# A nanobody against a putative Se/S carrier protein-like domain

The target was a putative Se/S carrier protein-like domain-containing protein from Clostridiaceae.

Target sequence: MSQQGFYVVVFDSTHHAISAEKQLKKEKIAFNVIPTPREITASCGLSIKFNAEVLGTVQKVVEQENIAVKGVYIIEKLHDRKRVTQVS

Starting nanobody, numbered sequentially rather than by an antibody scheme: QVQLVESGGGLVQAGGSLRLSCAASGFTFPPLYAYWYRQAPGKEREWVAAISYMTGRTRYADSVKGRFTISRDNAKNTVYLQMNSLKPEDTAVYYCNVMTVTRSLRPLHYWGQGTQVTVSA

Backbone model:
Amino acid sequence: MSQQGFYVVVFDSTHHAISAEKQLKKEKIAFNVIPTPREITASCGLSIKFNAEVLGTVQKVVEQENIAVKGVYIIEKLHDRKRVTQVS
Amino acid sequence: QVQLVESGGGLVQAGGSLRLSCAASGFTFPPLYAYWYRQAPGKEREWVAAISYMTGRTRYADSVKGRFTISRDNAKNTVYLQMNSLKPEDTAVYYCNVMTVTRSLRPLHYWGQGTQVTVSA
Repeated sequence: MSQQGFYVVVFDSTHHAISAEKQLKKEKIAFNVIPTPREITASCGLSIKFNAEVLGTVQKVVEQENIAVKGVYIIEKLHDRKRVTQVS
Repeated sequence: QVQLVESGGGLVQAGGSLRLSCAASGFTFPPLYAYWYRQAPGKEREWVAAISYMTGRTRYADSVKGRFTISRDNAKNTVYLQMNSLKPEDTAVYYCNVMTVTRSLRPLHYWGQGTQVTVSA
């Protein structure tokens, strides 16, 4: 158990982010749509924030719905700074 | 119990190639993703590549894109990392990681012991 942060999935386009939100609402899991963190280079300004316990659901949905994902990141708050790590 | 065993590491000159294998057994729940990570001395572990068991879709870290290829063999329950055009910066212990999901879709991650790759100038 290494993280006290949250996950963010980042998309290639706004279209894919909106599709992901729509499909994840059907799964009745906790998530938020957030602005893509500035530390992540992406053309899409919308991302989905979620916690570790629903990672499996999120990844299964994006694969099932053929949603183009740029990457999955973990975001951790370390004292007074933020660390962003790509995890897939 | 799940076991992941990496092999195929070694010493290679810059520009050379290696193929890593990760033999997997003992899954109670079906795997969803396989990953390769690496950790160089004094650095944090970093993600290298991922492959979906469901779709076969692959993703790569920018530092290895175009040089490394992740693949899997369903019949052998083995995940591979083909590493071409190796650079001294690729020197690290490489770890296989497999994520499964429970019936309630909770993720479980399993790690191998790692295999050393050393790229000499």

Every structure and every effect on binding described here came from computation, not experiment.

## The helix-facing loops

With Y33I/S52T, predicted binding suffered. The binder's Tyr33 in CDR1 and Ser52 in CDR2 had both hydrogen-bonded to Glu63 on a target helix, and Tyr33 also lay against target Gln59. The variant could not be placed reliably. Both new side chains branch close to the backbone and may have fitted poorly here.

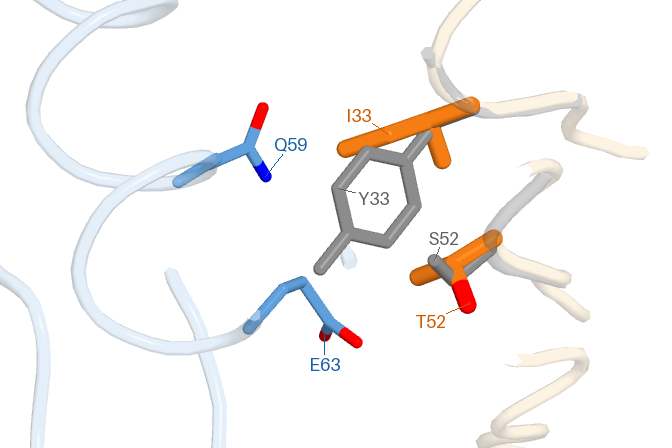
Y33I/S52T laid onto the earlier pose near target Gln59 and Glu63, with old side chains gray, new ones orange and target residues blue. The close-ups each come from a single predicted structure, whose polar contacts are dashed; some don't hold up in repeat predictions, and the text doesn't count them.

My reading of the model was that V101D/P107K weakened binding. In CDR3, Val101 had touched target Gly56 and Pro107 target Glu53. Two charges replaced these nonpolar side chains, but no dependable pose emerged to show which mattered.

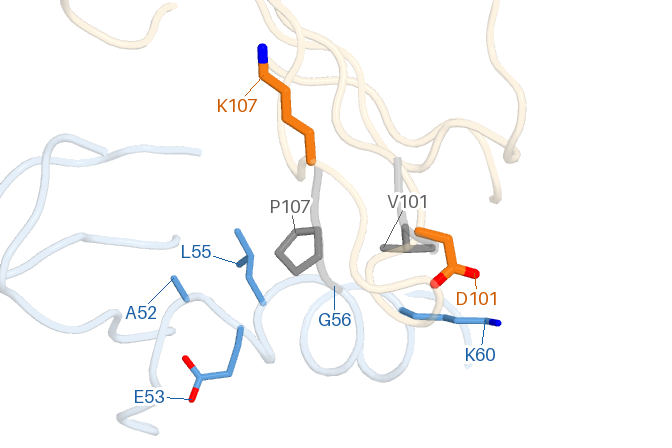
V101D/P107K laid onto the earlier pose, near target Glu53, Leu55, Gly56 and Lys60.

Given P107A alone, the binder was predicted to bind far better. Residue 107 traded its contact with target Glu53 for one with target Leu55, which the binder's Met99 stopped touching. Removing the proline ring may have let the loop settle with a small methyl group against the leucine. This variant became the running best.

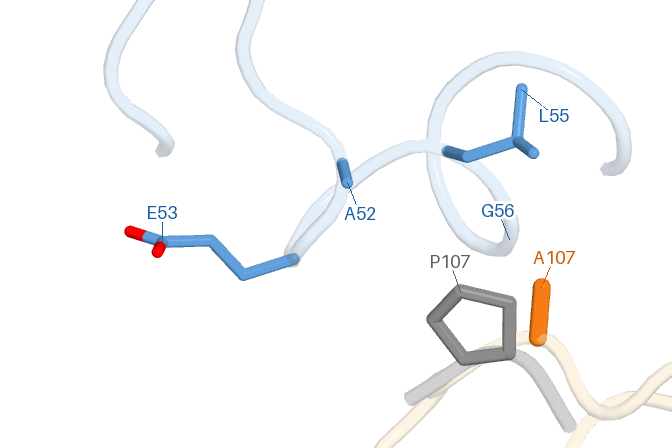
P107A beside target Ala52, Glu53, Leu55 and Gly56.

As for M54I, modelled binding declined. Met54 in CDR2 had reached both Glu63 and Gln64 of the target, whereas isoleucine touched only Glu63. The longer, more flexible methionine seemed better able to follow the helix surface.

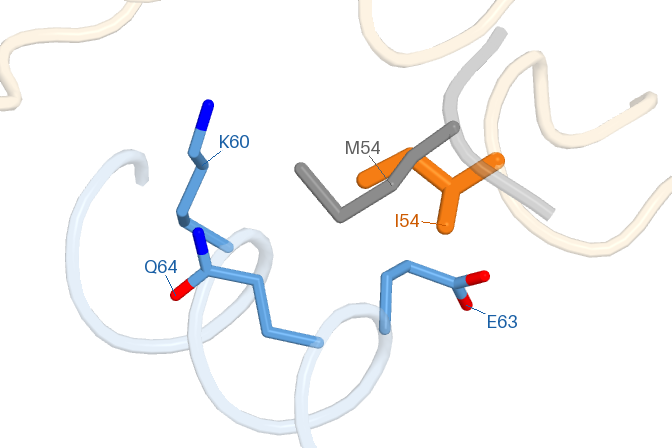
M54I beside target Lys60, Glu63 and Gln64.

The prediction was that L32N/A107P weakened binding greatly. Leu32 in CDR1 had rested against target Gln59 and Lys60, and Ala107 against target Leu55. The new pose was uncertain. Restoring the proline probably undid the earlier gain, so the cost of the polar asparagine remained unknown.

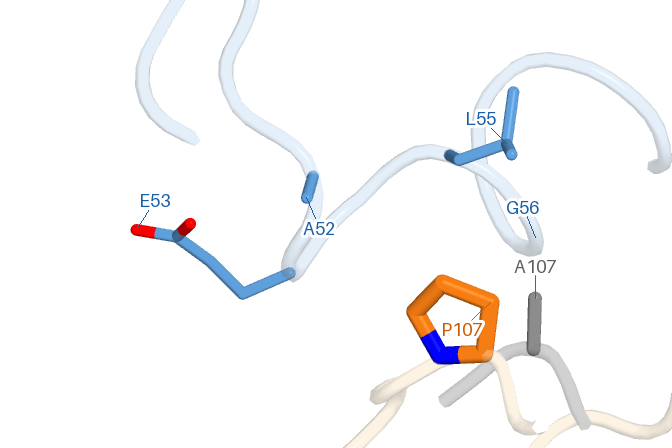
The A107P substitution near target Glu53, Leu55 and Gly56.

Given V101D by itself, the binder was expected to bind worse. The aspartate gave up valine's contact with target Gly56 and formed a salt bridge with target Lys60. Elsewhere, the binder's Leu32 lost target Gln59 and its Ala107 lost target Leu55. In this setting, the ion pair apparently did not repay the lost packing.

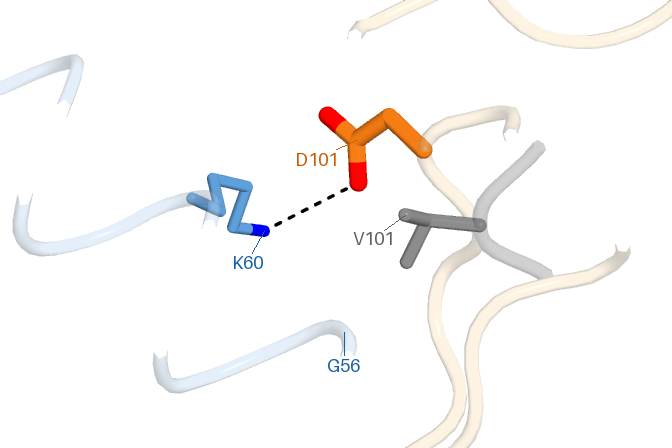
V101D beside target Gly56 and Lys60.

## CDR2 and target Glu63

With S52K/M54K, predicted binding fell sharply. Lysines might seem natural partners for target Glu63, but they replaced Ser52, which hydrogen-bonded to it, and Met54, which lay across it and target Gln64. No credible complex resulted. Perhaps the long, charged side chains crowded a glutamate already paired with the binder's Arg57.

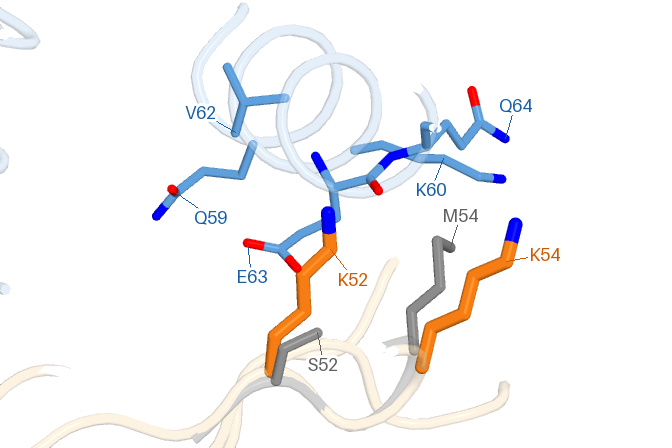
S52K/M54K laid onto the earlier pose, near target Lys60, Glu63 and Gln64.

By the model's estimate, R57Y weakened binding severely. Arg57 had made a salt bridge to target Glu63 and a hydrogen bond to target Asn66. Tyrosine can donate a hydrogen bond but has no positive charge, which may be why the variant found no convincing placement.

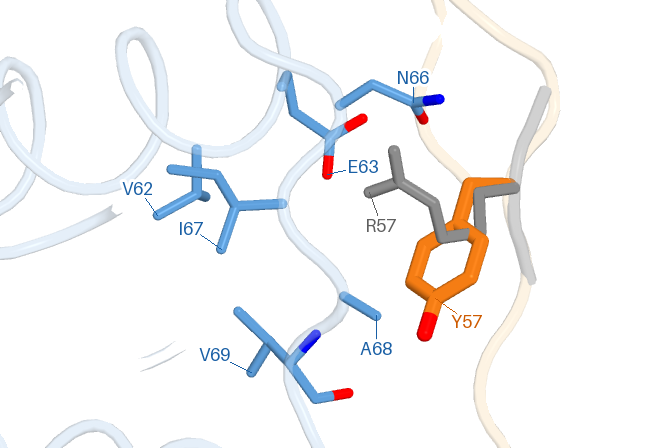
R57Y laid onto the earlier pose, near target Glu63 and Asn66.

## CDR1 and CDR3 along the helix

Given Y33F/L105T, the binder was predicted to bind better. Phe33 kept the ring against target Gln59 and Glu63, while losing the hydrogen bond to Glu63. Leu105 in CDR3 had simply touched target Thr57. Threonine kept that contact, hydrogen-bonded to the backbone of target Glu53, and made main-chain hydrogen bonds with target Gly56 and Thr57. The binder's Arg106 also came against Glu53.

I suspect that the new bonds at the start of the helix helped, though neither substitution was tested alone. Both were carried into the new running best.

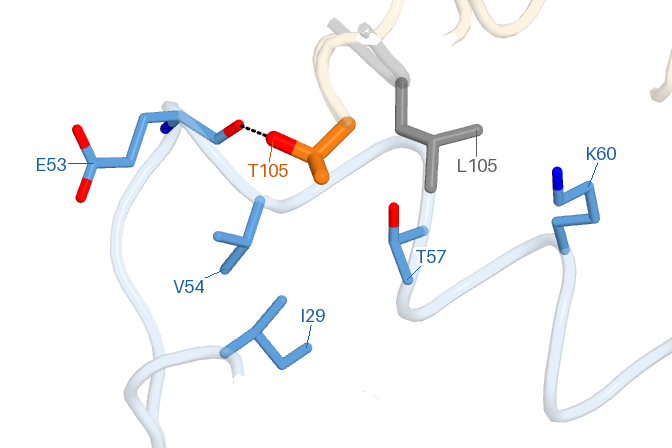
The L105T substitution beside target Glu53, Val54 and Thr57.

For Y35G/A107Y, computed binding suffered badly. Tyr35 in CDR1 had hydrogen-bonded to target Gln59 and touched target Ser88, neither of which glycine could reach. Meanwhile, a large ring replaced Ala107 beside target Leu55. Either a cavity or crowding could explain why the pose became unreliable.

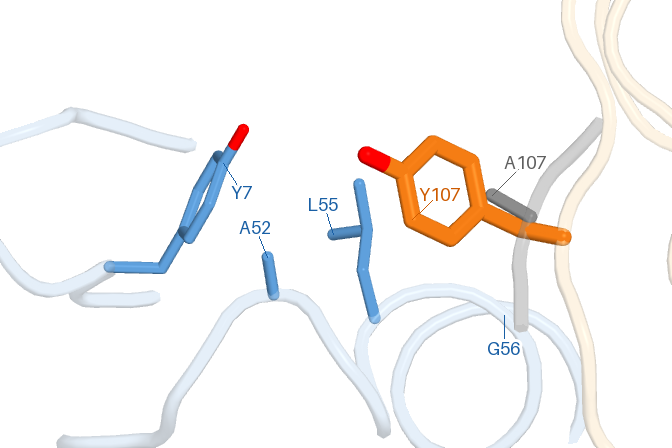
The A107Y substitution laid onto the earlier pose, near target Leu55 and Gly56.

The calculation suggested that S52R/A107H weakened binding greatly. Ser52 had offered a hydroxyl to target Glu63, and Ala107 a methyl to target Leu55. Both replacements were much bulkier and may not have had room, although the model was too uncertain to show this.

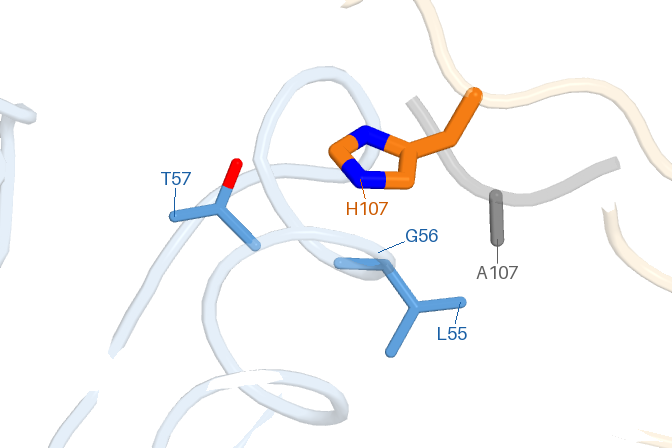
The A107H substitution near target Leu55, Gly56 and Thr57.

Given R106N/A107L, the binder was expected to bind far worse, again without a trustworthy pose. Arg106 had lain against target Glu53, and asparagine removed its reach and charge. Leucine kept position 107 nonpolar beside target Leu55, but may have been too large.

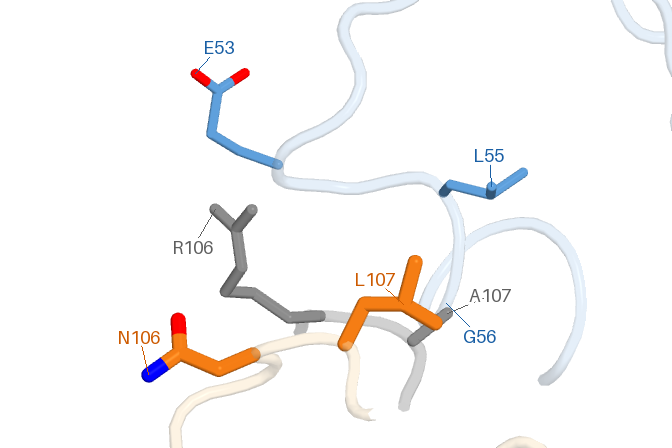
R106N/A107L near target Glu53, Leu55 and Gly56.

With T105K, predicted binding dropped. Lysine reached out to form a salt bridge with target Glu27, abandoning threonine's hydrogen bonds to the target backbone at Glu53, Gly56 and Thr57. The binder's Ala107 also left target Leu55, and its Leu32 left target Gln59. The salt bridge and fresh packing by binder Ser52, Arg59 and Met99 apparently could not make up for these losses.

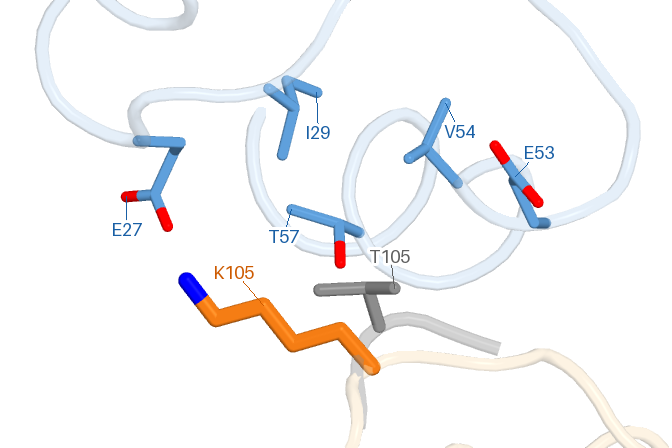
T105K with target Glu27, Glu53, Val54 and Thr57.

## Contacts across the three CDRs

My reading was that R57L/R59W greatly weakened modelled binding. Leucine could not reproduce Arg57's bonds to target Glu63 and Asn66, and tryptophan put a rigid ring where Arg59 had lain against target Val69. With both CDR2 charges gone and no clear pose, their separate costs could not be assigned.

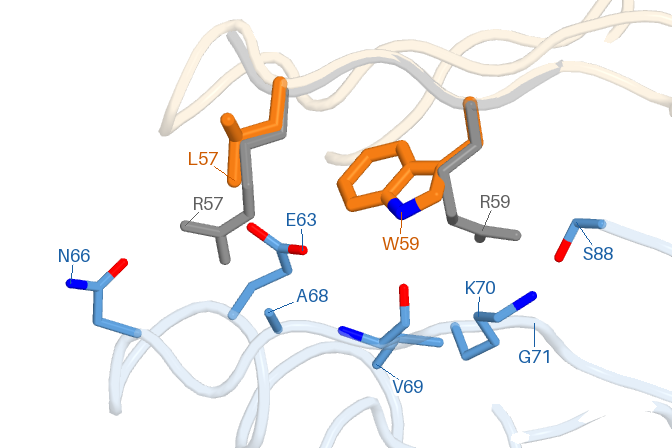
R57L/R59W laid onto the earlier pose, near target Glu63, Asn66, Val69 and Ser88.

Given L32R/Y35L, the binder was predicted to bind much worse. Arginine put a positive charge where Leu32 had touched target Gln59 and Lys60, inviting repulsion from the lysine. Leucine at 35 lacked the hydroxyl that had bonded to Gln59. Both explanations remained guesses, since the complex could not be modelled with confidence.

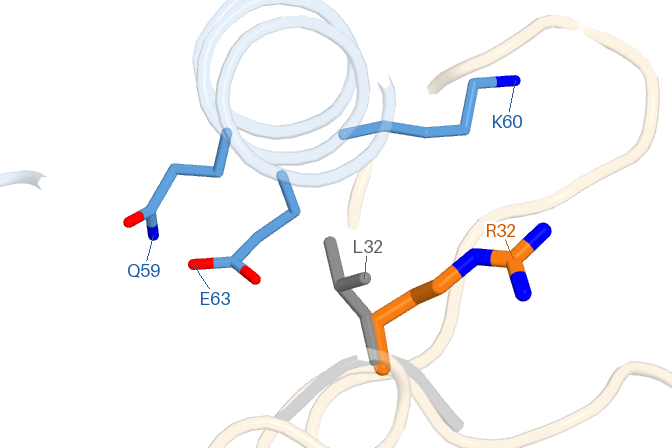
The L32R substitution laid onto the earlier pose, near target Gln59, Lys60 and Glu63.

As for V101I, predicted binding was essentially unaffected. Isoleucine touched target Gly56 just as valine had, and its extra carbon found no new partner. The binder's Ser52 packed closer to target Glu63, while its Leu32 lost target Gln59. The running best kept valine.

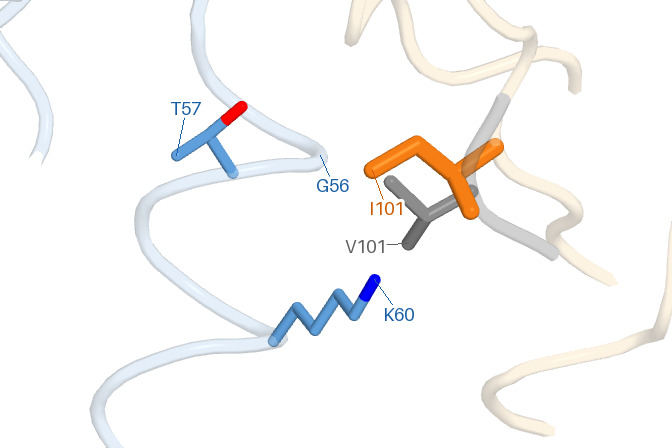
V101I beside target Gly56, Thr57 and Lys60.

The prediction was that M99Q/V101D strengthened binding greatly. Met99 in CDR3 had only touched target Gln59, whereas glutamine hydrogen-bonded to it. Asp101 again exchanged target Gly56 for a salt bridge with target Lys60. The binder's Leu32 lost Gln59, but its Arg106 gained a main-chain hydrogen bond with target Glu53 and its Ser52 packed against target Glu63.

Unlike in the earlier V101D variant, the binder's Ala107 stayed on target Leu55. Gln99, or the Thr105 acquired since, may have held the loop so that the salt bridge cost less. The pair entered the running best, with the credit undivided.

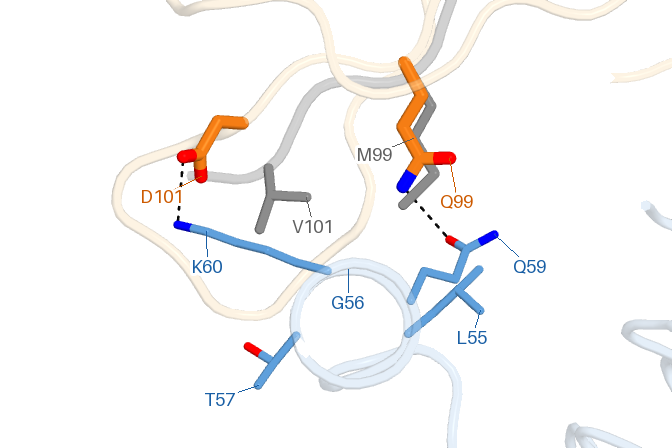
M99Q/V101D beside target Gly56, Gln59 and Lys60.

Given R57L, the binder was expected to bind far worse. Arg57's bonds to target Glu63 and Asn66 disappeared, and the nanobody adopted a different pose, with Leu57 against target Thr14 and Ile18. Together with R57Y, this suggested that the arginine helped fix the binder's orientation.

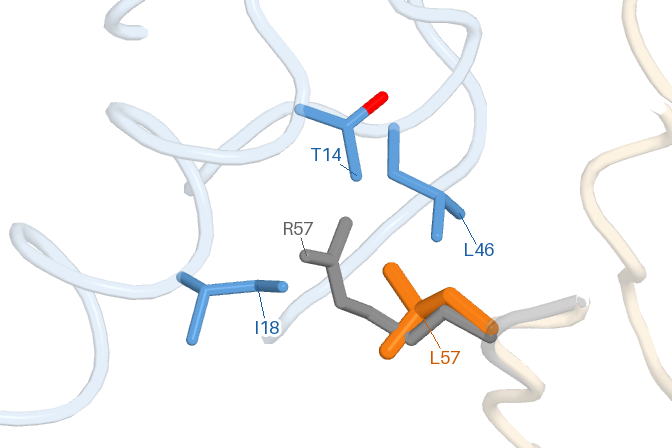
R57L with the earlier binder laid onto the new pose, near target Thr14, Ile18 and Leu46.

## What the target wants

The best design overall carried Y33F/M99Q/V101D/L105T/P107A. It had a confidently modelled interface and was predicted to bind far better than the starting nanobody.

Final sequence: QVQLVESGGGLVQAGGSLRLSCAASGFTFPPLFAYWYRQAPGKEREWVAAISYMTGRTRYADSVKGRFTISRDNAKNTVYLQMNSLKPEDTAVYYCNVQTDTRSTRALHYWGQGTQVTVSA

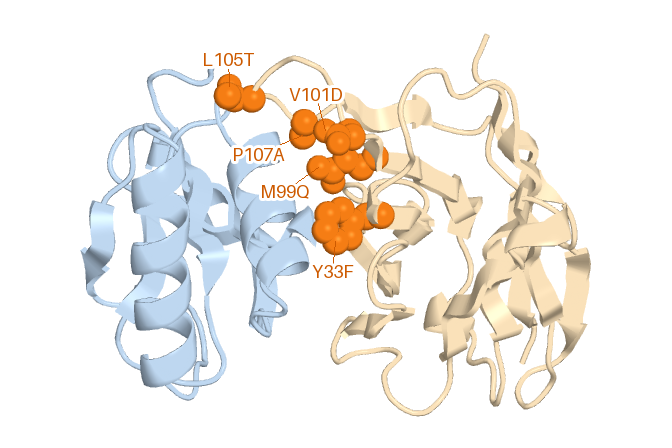
The final complex, with the target pale blue, the binder pale orange and side chains that differ from the start as orange spheres.

The predictions favored surrounding target Glu63 with a positive Arg57, small hydroxyl side chains at binder positions 52 and 55, and a flexible Met54. Aromatic rings at binder positions 33 and 35 met target Gln59, with the hydroxyl apparently dispensable at 33, and Leu32 lay against target Lys60. The framework's Tyr37, Glu44 and Trp47 engaged the target strand between Arg83 and Ser88, but were never varied.

In CDR3, the predictions favored a small Ala107 against target Leu55, and a Thr105 able to bond to the target backbone at the start of the helix. Gln99 and Asp101 were favored as a pair, matching target Gln59 and Lys60.

The clearest things to avoid were an uncharged replacement for Arg57, proline at 107, isoleucine at 54 and lysine at 105. Bulky residues at 52 or 107 also fared poorly, though always alongside another substitution. A new salt bridge was not enough to improve predicted binding when existing packing or backbone hydrogen bonds were lost with it.